Mutations in a minibinder against human Ficolin-1

The target is the fibrinogen C-terminal domain of human Ficolin-1.

Target sequence: QSCATGPRNCKDLLDRGYFLSGWHTIYLPDCRPLTVLCDMDTDGGGWTVFQRRMDGSVDFYRDWAAYKQGFGSQLGEFWLGNDNIHALTAQGSSELRVDLVDFEGNHQFAKYKSFKVADEAEKYKLVLGAFVGGSAGNSLTGHNNNFFSTKDQDNDVSSSNCAEKFQGAWWYADCHASNLNGLYLMGPHESYANGINWSAAKGYKYSYKVSEMKVRPA

Starting binder sequence: SVLARLREDLFDVAMELIADPDLDADEISNESLHFGEKFYDANPEISQDQFVDILKEFRAAHREYIKTGSFDALEEFRLKDQ

Here is the predicted structure of the unmutated complex.
């Protein structure tokens, strides 16, 4: 398929009759092909997944270059890459969904009306619309308008390096209410706030089994 | 006003957390951010812009306390919408 006729995102694929979740090639606005995971089952489908945690197999305590490019495996855990997430969200309006599964199998979610990640020159700034709802509660609105930070590029508003302290990469303020790129600490943990945490749901000392972050055209 | 209540409650949470010798500045800020989000979610009359602006003011006041040891900026934050 050519860029002119190829699908732009997972919603476009769904509209074309691709009803099964799985990996598909889409074409970004600059005509780069990108292989993405589509979730065609959750909440009406058409979600393009940009983050997945599921088993702790991939190291998420990575540097700026890694978060820019993306990392991980189609068979497991991954971060799609900040340049790609920017390309997916810069044009038009995308809604955000976060899905979380704990080690007892309970599912929770959070949804936001719009989600955009700025380009690298603006340090991949988070621009987040209203919290729509979800059983996980809201742990991202307080991060709105903060820059992305990694252990080697500290763009937070703290005097300390939040990415180093909480062993992740995120839109840290001083520092976080959520840390989905944190350490895979497998449920309850004694260390403070360095796991896969969503504070509104299970607090700063519970690390989720599954985390997925995904976008769909609004 | 609901904004005055948010400021007062953020101030009160911060004072309680500052008194805990086991918490450092980032831990205090994390817990305050978490509390603020709960307050915001429970009070739909607060706009997102209002909430984000109050958080920016709170962060600045807390950073001034960390720098100087003086509560003056946090007191000023608390009283702004009263």

All structures and binding outcomes here are computed predictions, and none has been measured in the laboratory.

1. Problem: Binder Leu33 rests on target Gly142, His176 and Ala177, Glu37 hydrogen-bonds to the target backbone from Leu140 to Gly142, and Asp9 has no lasting contact. What do Asp9→Glu, Leu33→Thr and Glu37→Ser do? Solution: The mutant performs about the same in silico, so the start remains the working design. Thr33 loses the packing and Ser37 only grazes target Asn138, suggesting that the old contacts are dispensable or offset by small gains elsewhere.

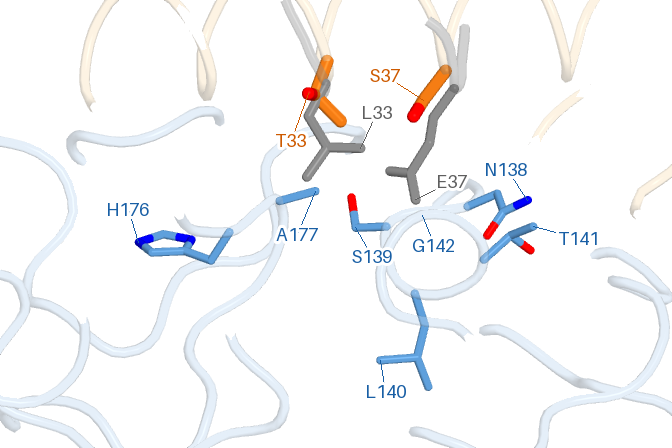
Glu37→Ser and Leu33→Thr, with old side chains in gray, new ones in orange, and target residues including Gly142 and His176 in blue. In every panel, a dashed line is a polar contact in that particular model; the description keeps to bonds found in a majority of the models.

2. Problem: Binder Glu27 lies against target Tyr192, while binder Arg63 brushes target Val157 and Asp174. How do Glu27→Leu and Arg63→Ile fare? Solution: The modelled interface deteriorates. Leu27 still meets Tyr192, but binder Asn30 and Glu31 lose their packing against that ring. This may contribute, as may removing a positive charge near Asp174.

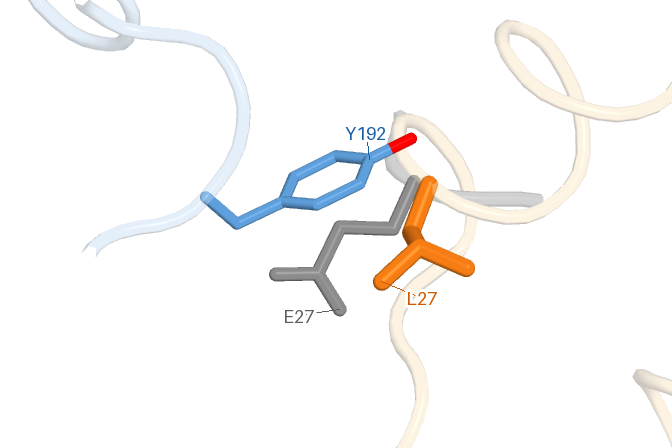
Glu27→Leu beside target Tyr192.

3. Problem: Binder Leu33 and Glu37 both contact target Gly142, and binder His34 touches target Ser199 and Tyr204. What follows from Leu33→Phe, His34→Asp and Glu37→Asn? Solution: This mutant underperforms by a wide margin in silico. Phe33 reaches more of the target, but binder Asp26 loses its hydrogen bonds to target Ser158 and Ser160. The larger ring may shift the helix, though no mutation can be singled out.

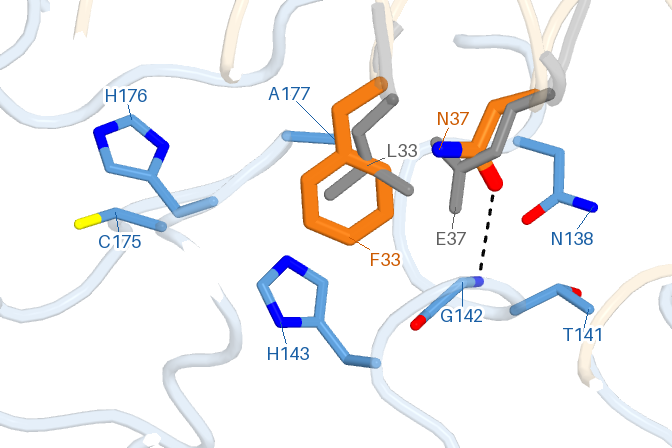
Leu33→Phe and Glu37→Asn near target Asn138, Gly142 and His176.

4. Problem: Binder Asn30 hydrogen-bonds to the backbone of target Cys175 and His176, Glu31 bonds to target Tyr192, and Leu33 touches target Ala177. What happens with Asn30→Ile, Glu31→Trp and Leu33→Val? Solution: The modelled interface deteriorates sharply, and the binder cannot be placed reliably. Isoleucine's side chain cannot form asparagine's hydrogen bonds, which is one plausible cause.

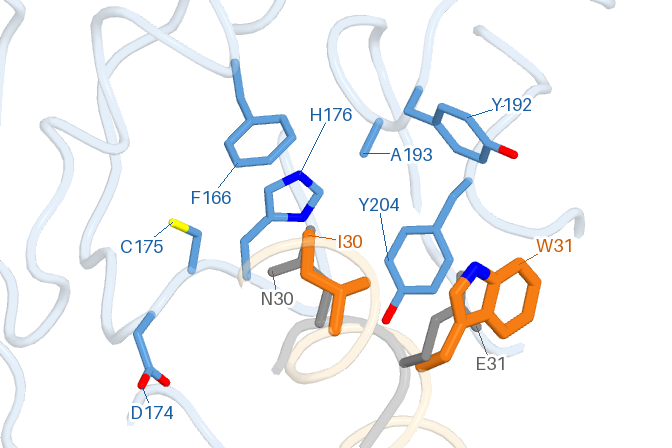
Asn30→Ile and Glu31→Trp near target Cys175, His176 and Tyr192.

5. Problem: Binder Phe51 leans on target Thr141, while Arg59 forms a salt bridge with target Asp174 and bonds to the backbone of target Gly142. What comes of Phe51→Leu and Arg59→Leu? Solution: The pair heavily underperforms in silico. Leu51 hardly reaches Thr141, and Leu59 sits against Asp174 with neither polar interaction. Covering a carboxylate without offering it a partner may be costly, as may the thinner packing.

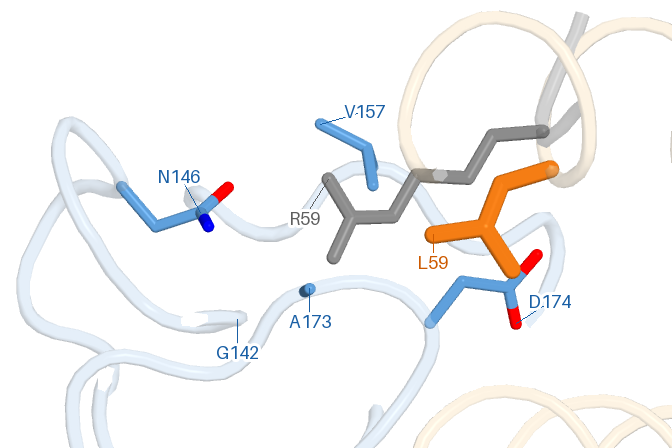
Arg59→Leu near target Gly142 and Asp174.

6. Problem: Binder Arg59 links target Gly142 and Asp174. What does Arg59→Tyr do alone? Solution: The modelled interface improves, and this mutant becomes the working design. Tyr59 lies against target Val157, Ala173 and Asp174, while binder Arg63 takes over the salt bridge. The gain probably comes from adding packing while Asp174 keeps a polar partner.

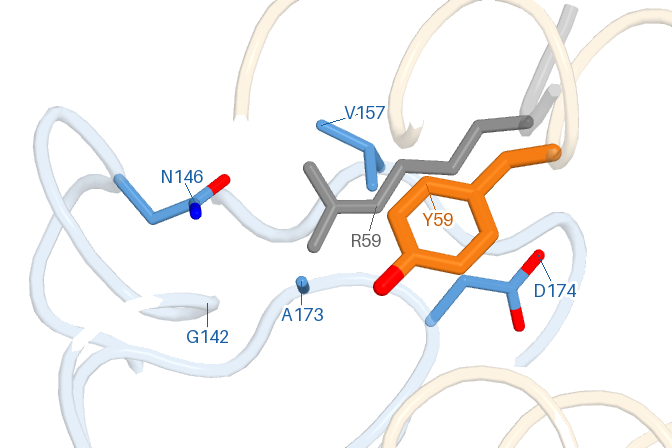
Arg59→Tyr near target Val157, Ala173 and Asp174.

7. Problem: Binder Leu33 touches target Gly142, His176 and Ala177, and Tyr59 covers the patch around target Ala173. How does Leu33→Trp with Tyr59→Arg compare? Solution: It underperforms the working design in silico. Trp33 adds contacts with target His143, Ala173 and Cys175, and Arg59 regains its former bonds. Undoing the favorable tyrosine could explain the loss, which the extra bulk fails to offset.

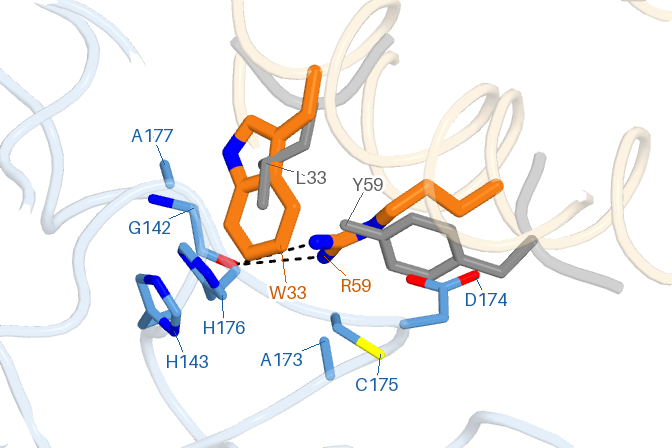
Leu33→Trp and Tyr59→Arg near target His143, Asp174 and His176.

8. Problem: Binder Asn30 bonds to the target backbone at Cys175 and His176, and binder Leu55 rests on target Gly142. What is the effect of Asn30→Leu and Leu55→Tyr? Solution: The mutant greatly underperforms in silico, with no dependable docking arrangement. Leucine is close to asparagine in size, which points to lost polarity, although crowding by Tyr55 is also possible.

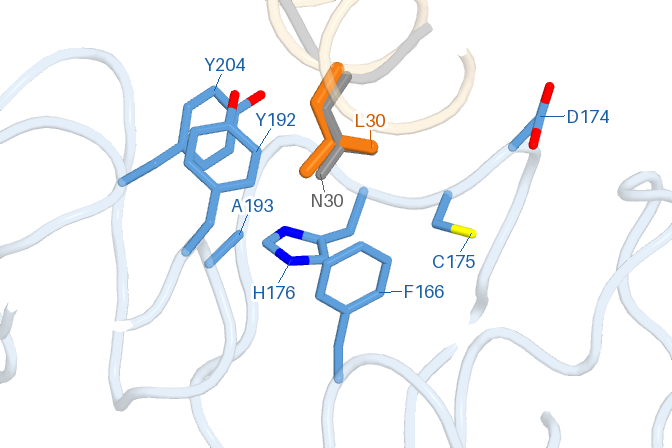
Asn30→Leu near target Cys175, His176 and Tyr204.

9. Problem: Binder Asn30 and His34 both touch target Tyr204, and binder Arg63 pairs with target Asp174. Where do Asn30→Phe, His34→Val and Arg63→Lys lead? Solution: The modelled interface deteriorates severely, leaving the binder's position too uncertain to read contacts. Losing Asn30's hydrogen bonds is again a likely cause, though other mutations again accompany it.

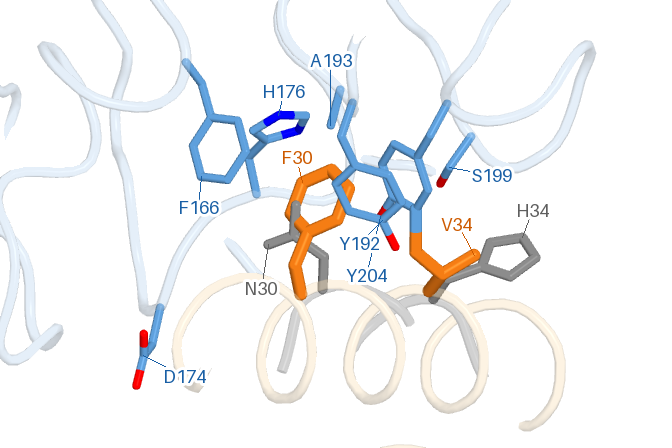
Asn30→Phe and His34→Val near target His176, Ser199 and Tyr204.

10. Problem: Binder Asn30 offers a neutral amide to the backbone of target Cys175 and His176. What does Asn30→Asp change? Solution: The mutant underperforms in silico. Asp30 keeps the same contacts and only binder Leu33 slips off target Gly142, so the contacts explain little. A negative charge may be unwelcome so near target Asp174.

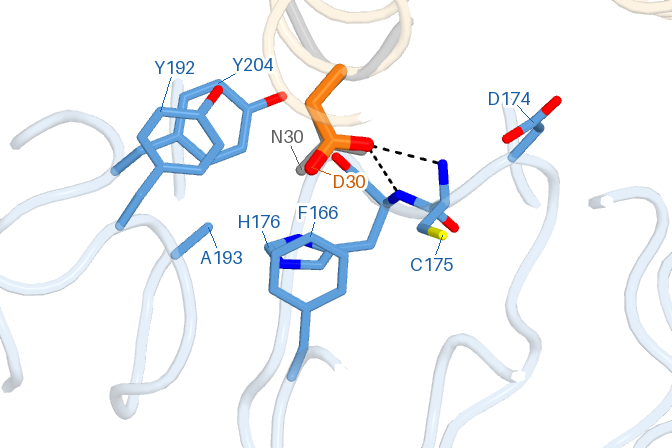
Asn30→Asp near target Asp174, Cys175 and His176.

11. Problem: Binder His34 hydrogen-bonds to target Ser199, and Glu37 to the target backbone from Leu140 to Gly142. What results from His34→Ala and Glu37→Asn? Solution: The modelled interface deteriorates. Ala34 still touches target Tyr204 but loses Ser199, and Asn37 keeps only the bond to Gly142. Since mutant 1 tolerates losing Glu37, the histidine may be the greater loss, though asparagine could itself fit poorly.

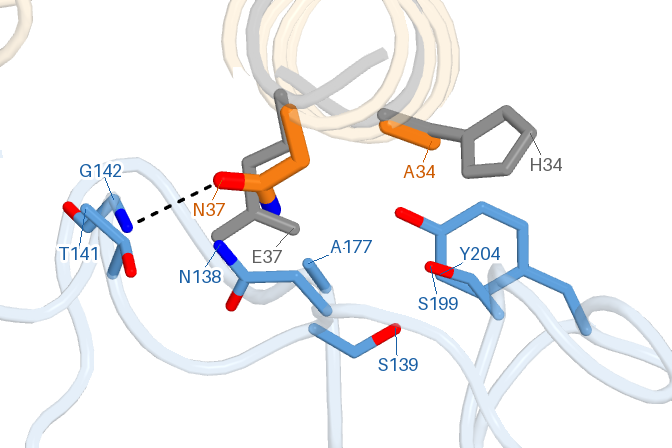
Glu37→Asn and His34→Ala near target Gly142, Ser199 and Tyr204.

12. Problem: Binder Ala4 makes no regular target contact, whereas Glu37 engages target Ser139 through Gly142. How do Ala4→Lys and Glu37→Ser perform? Solution: The mutant is roughly level in silico and is not kept. Lys4 stays off the interface and Ser37 just brushes target Asn138, again suggesting that the glutamate's hydrogen bonds bring little net benefit.

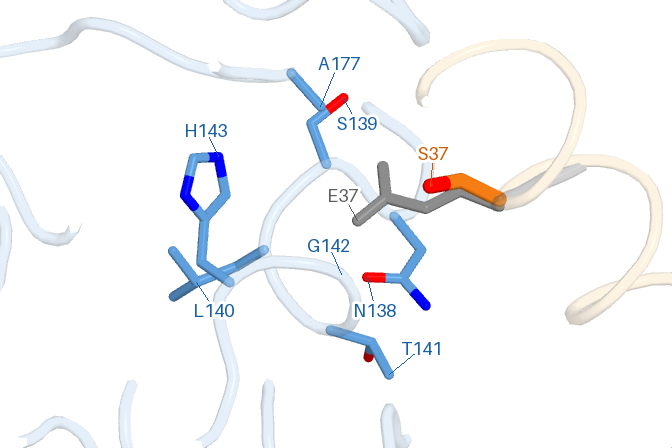
Glu37→Ser near target Asn138, Thr141 and Gly142.

13. Problem: Binder Val52 scarcely reaches target Thr141 and Asn144, and binder Ile66 has no stable target contact. What do Val52→Leu and Ile66→Val bring? Solution: The mutant outperforms in silico, and both mutations enter the working design. Leu52 settles against target Gly142 and Asn144, while binder Gln48 trades bonds to the backbone of target Leu128 and Ala130 for one to Asn144. Leucine's longer reach is a plausible reason, although it is not tested alone.

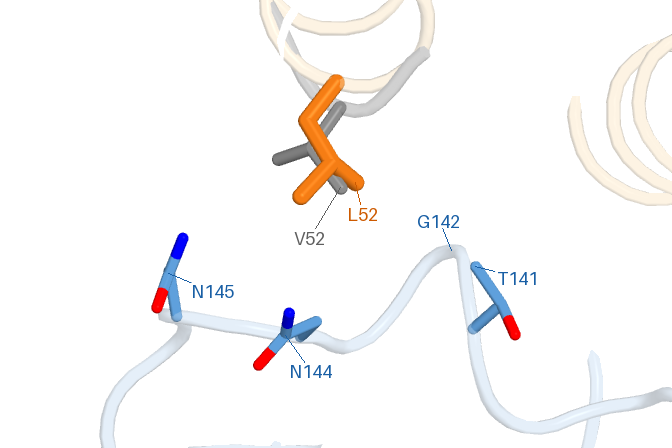
Val52→Leu near target Thr141, Gly142 and Asn144.

14. Problem: Binder Glu27 touches target Tyr192, Asn30 bonds to target Cys175 and His176, and Phe51 meets target Thr141. What happens with Glu27→Phe, Asn30→Thr and Phe51→Ile? Solution: The modelled interface holds about steady, and the working design stands. Phe27 stays on Tyr192, Ile51 loses contact, and Thr30 retains the bond to the Cys175 backbone. A small, neutral, polar side chain seems able to stand in for Asn30.

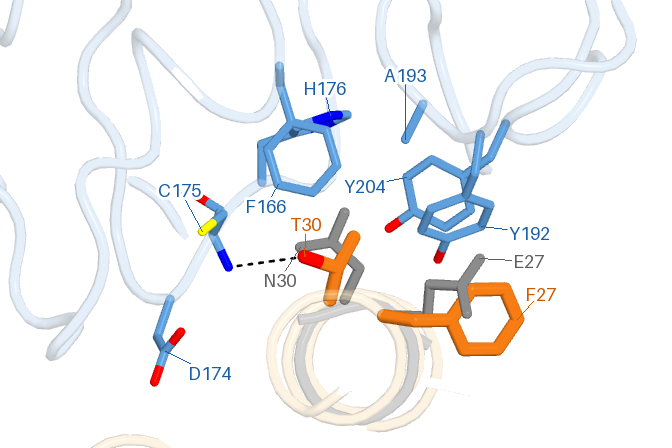
Asn30→Thr and Glu27→Phe near target Cys175, Tyr192 and Tyr204.

15. Problem: Binder Tyr59 covers target Val157, Ala173 and Asp174, Leu55 now only grazes target Gly142, and binder Val13 is off the interface. How do Val13→Lys, Leu55→Met and Tyr59→Ser fare? Solution: The modelled interface improves slightly, and all three are carried forward. Ser59 hydrogen-bonds to Asp174, and binder Asn30 gains contacts with target Phe166 and His176, while Lys13 and Met55 make no lasting contact. The new interactions may make up for the lost ring, but the credit cannot be divided.

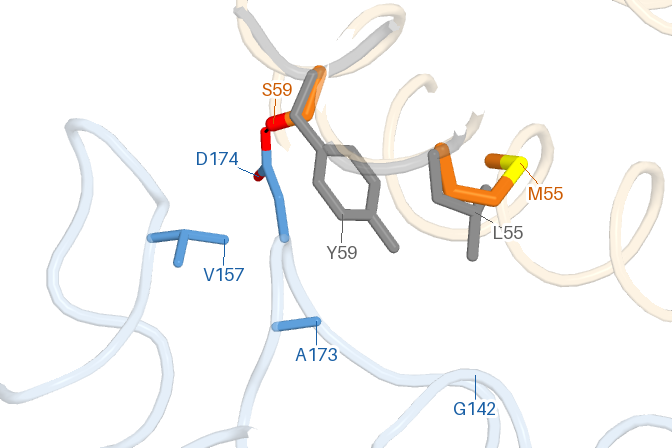
Tyr59→Ser and Leu55→Met near target Gly142, Val157 and Asp174.

16. Problem: Binder Gln48 hydrogen-bonds to target Asn144, and Leu52 rests against target Gly142 and Asn144. What follows from Gln48→Tyr and Leu52→His? Solution: The result is a near tie in silico, and neither mutation is kept. Tyr48 bonds to target Asn145 and the Asn144 backbone, while His52 only skims those residues. New hydrogen bonds may balance lost packing.

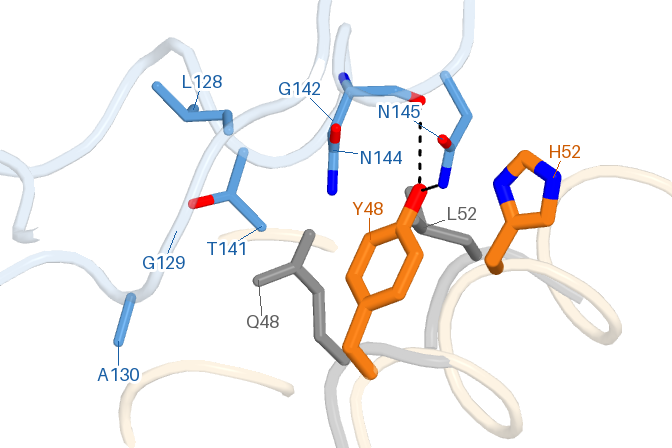
Gln48→Tyr and Leu52→His near target Thr141, Asn144 and Asn145.

The best design overall is mutant 15, which far outperforms the start in silico and has a confidently predicted interface. Relative to the start, it carries Val13→Lys, Val52→Leu, Leu55→Met, Arg59→Ser and Ile66→Val.

Final binder sequence: SVLARLREDLFDKAMELIADPDLDADEISNESLHFGEKFYDANPEISQDQFLDIMKEFSAAHREYVKTGSFDALEEFRLKDQ

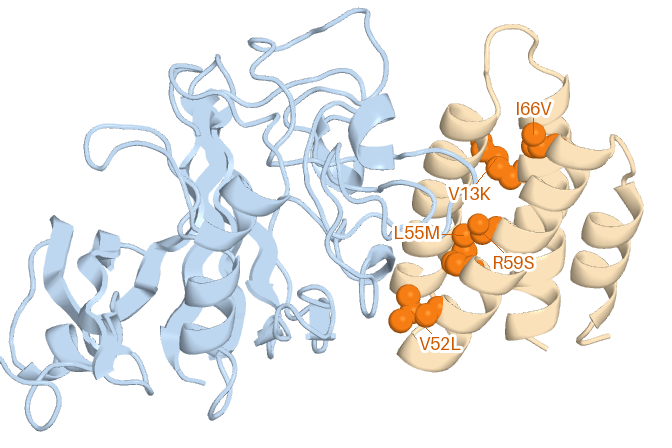
The whole final complex, with the target in pale blue, the binder in pale orange, and side chains that differ from the start as orange spheres.

The predictions favor a binder that meets Ficolin-1 through its second and third helices. On the second, they favor a small, neutral hydrogen-bonding residue at position 30, facing the backbone of target Cys175 and His176. Asparagine serves, and threonine appears tolerated. Binder His34, against target Ser199 and Tyr204, also seems worth keeping. Binder Asp24 and Asp26 beside target Lys165, and Glu31 on target Tyr192, extend the interface, though none is tested alone.

On the third helix, the favored designs place Leu52 against target Gly142 and Asn144. They also have tyrosine or serine at binder position 59, with binder Arg63 supplying the salt bridge to target Asp174.

The predictions disfavor aspartate at binder position 30 and, on the evidence of combined mutations, hydrophobic residues there, large aromatics at 33 and leucine at 59. More contact is not always better: mutants with a bulky residue 33 touch more of the target there and still underperform, while binder Glu37 can give way to serine at little predicted cost.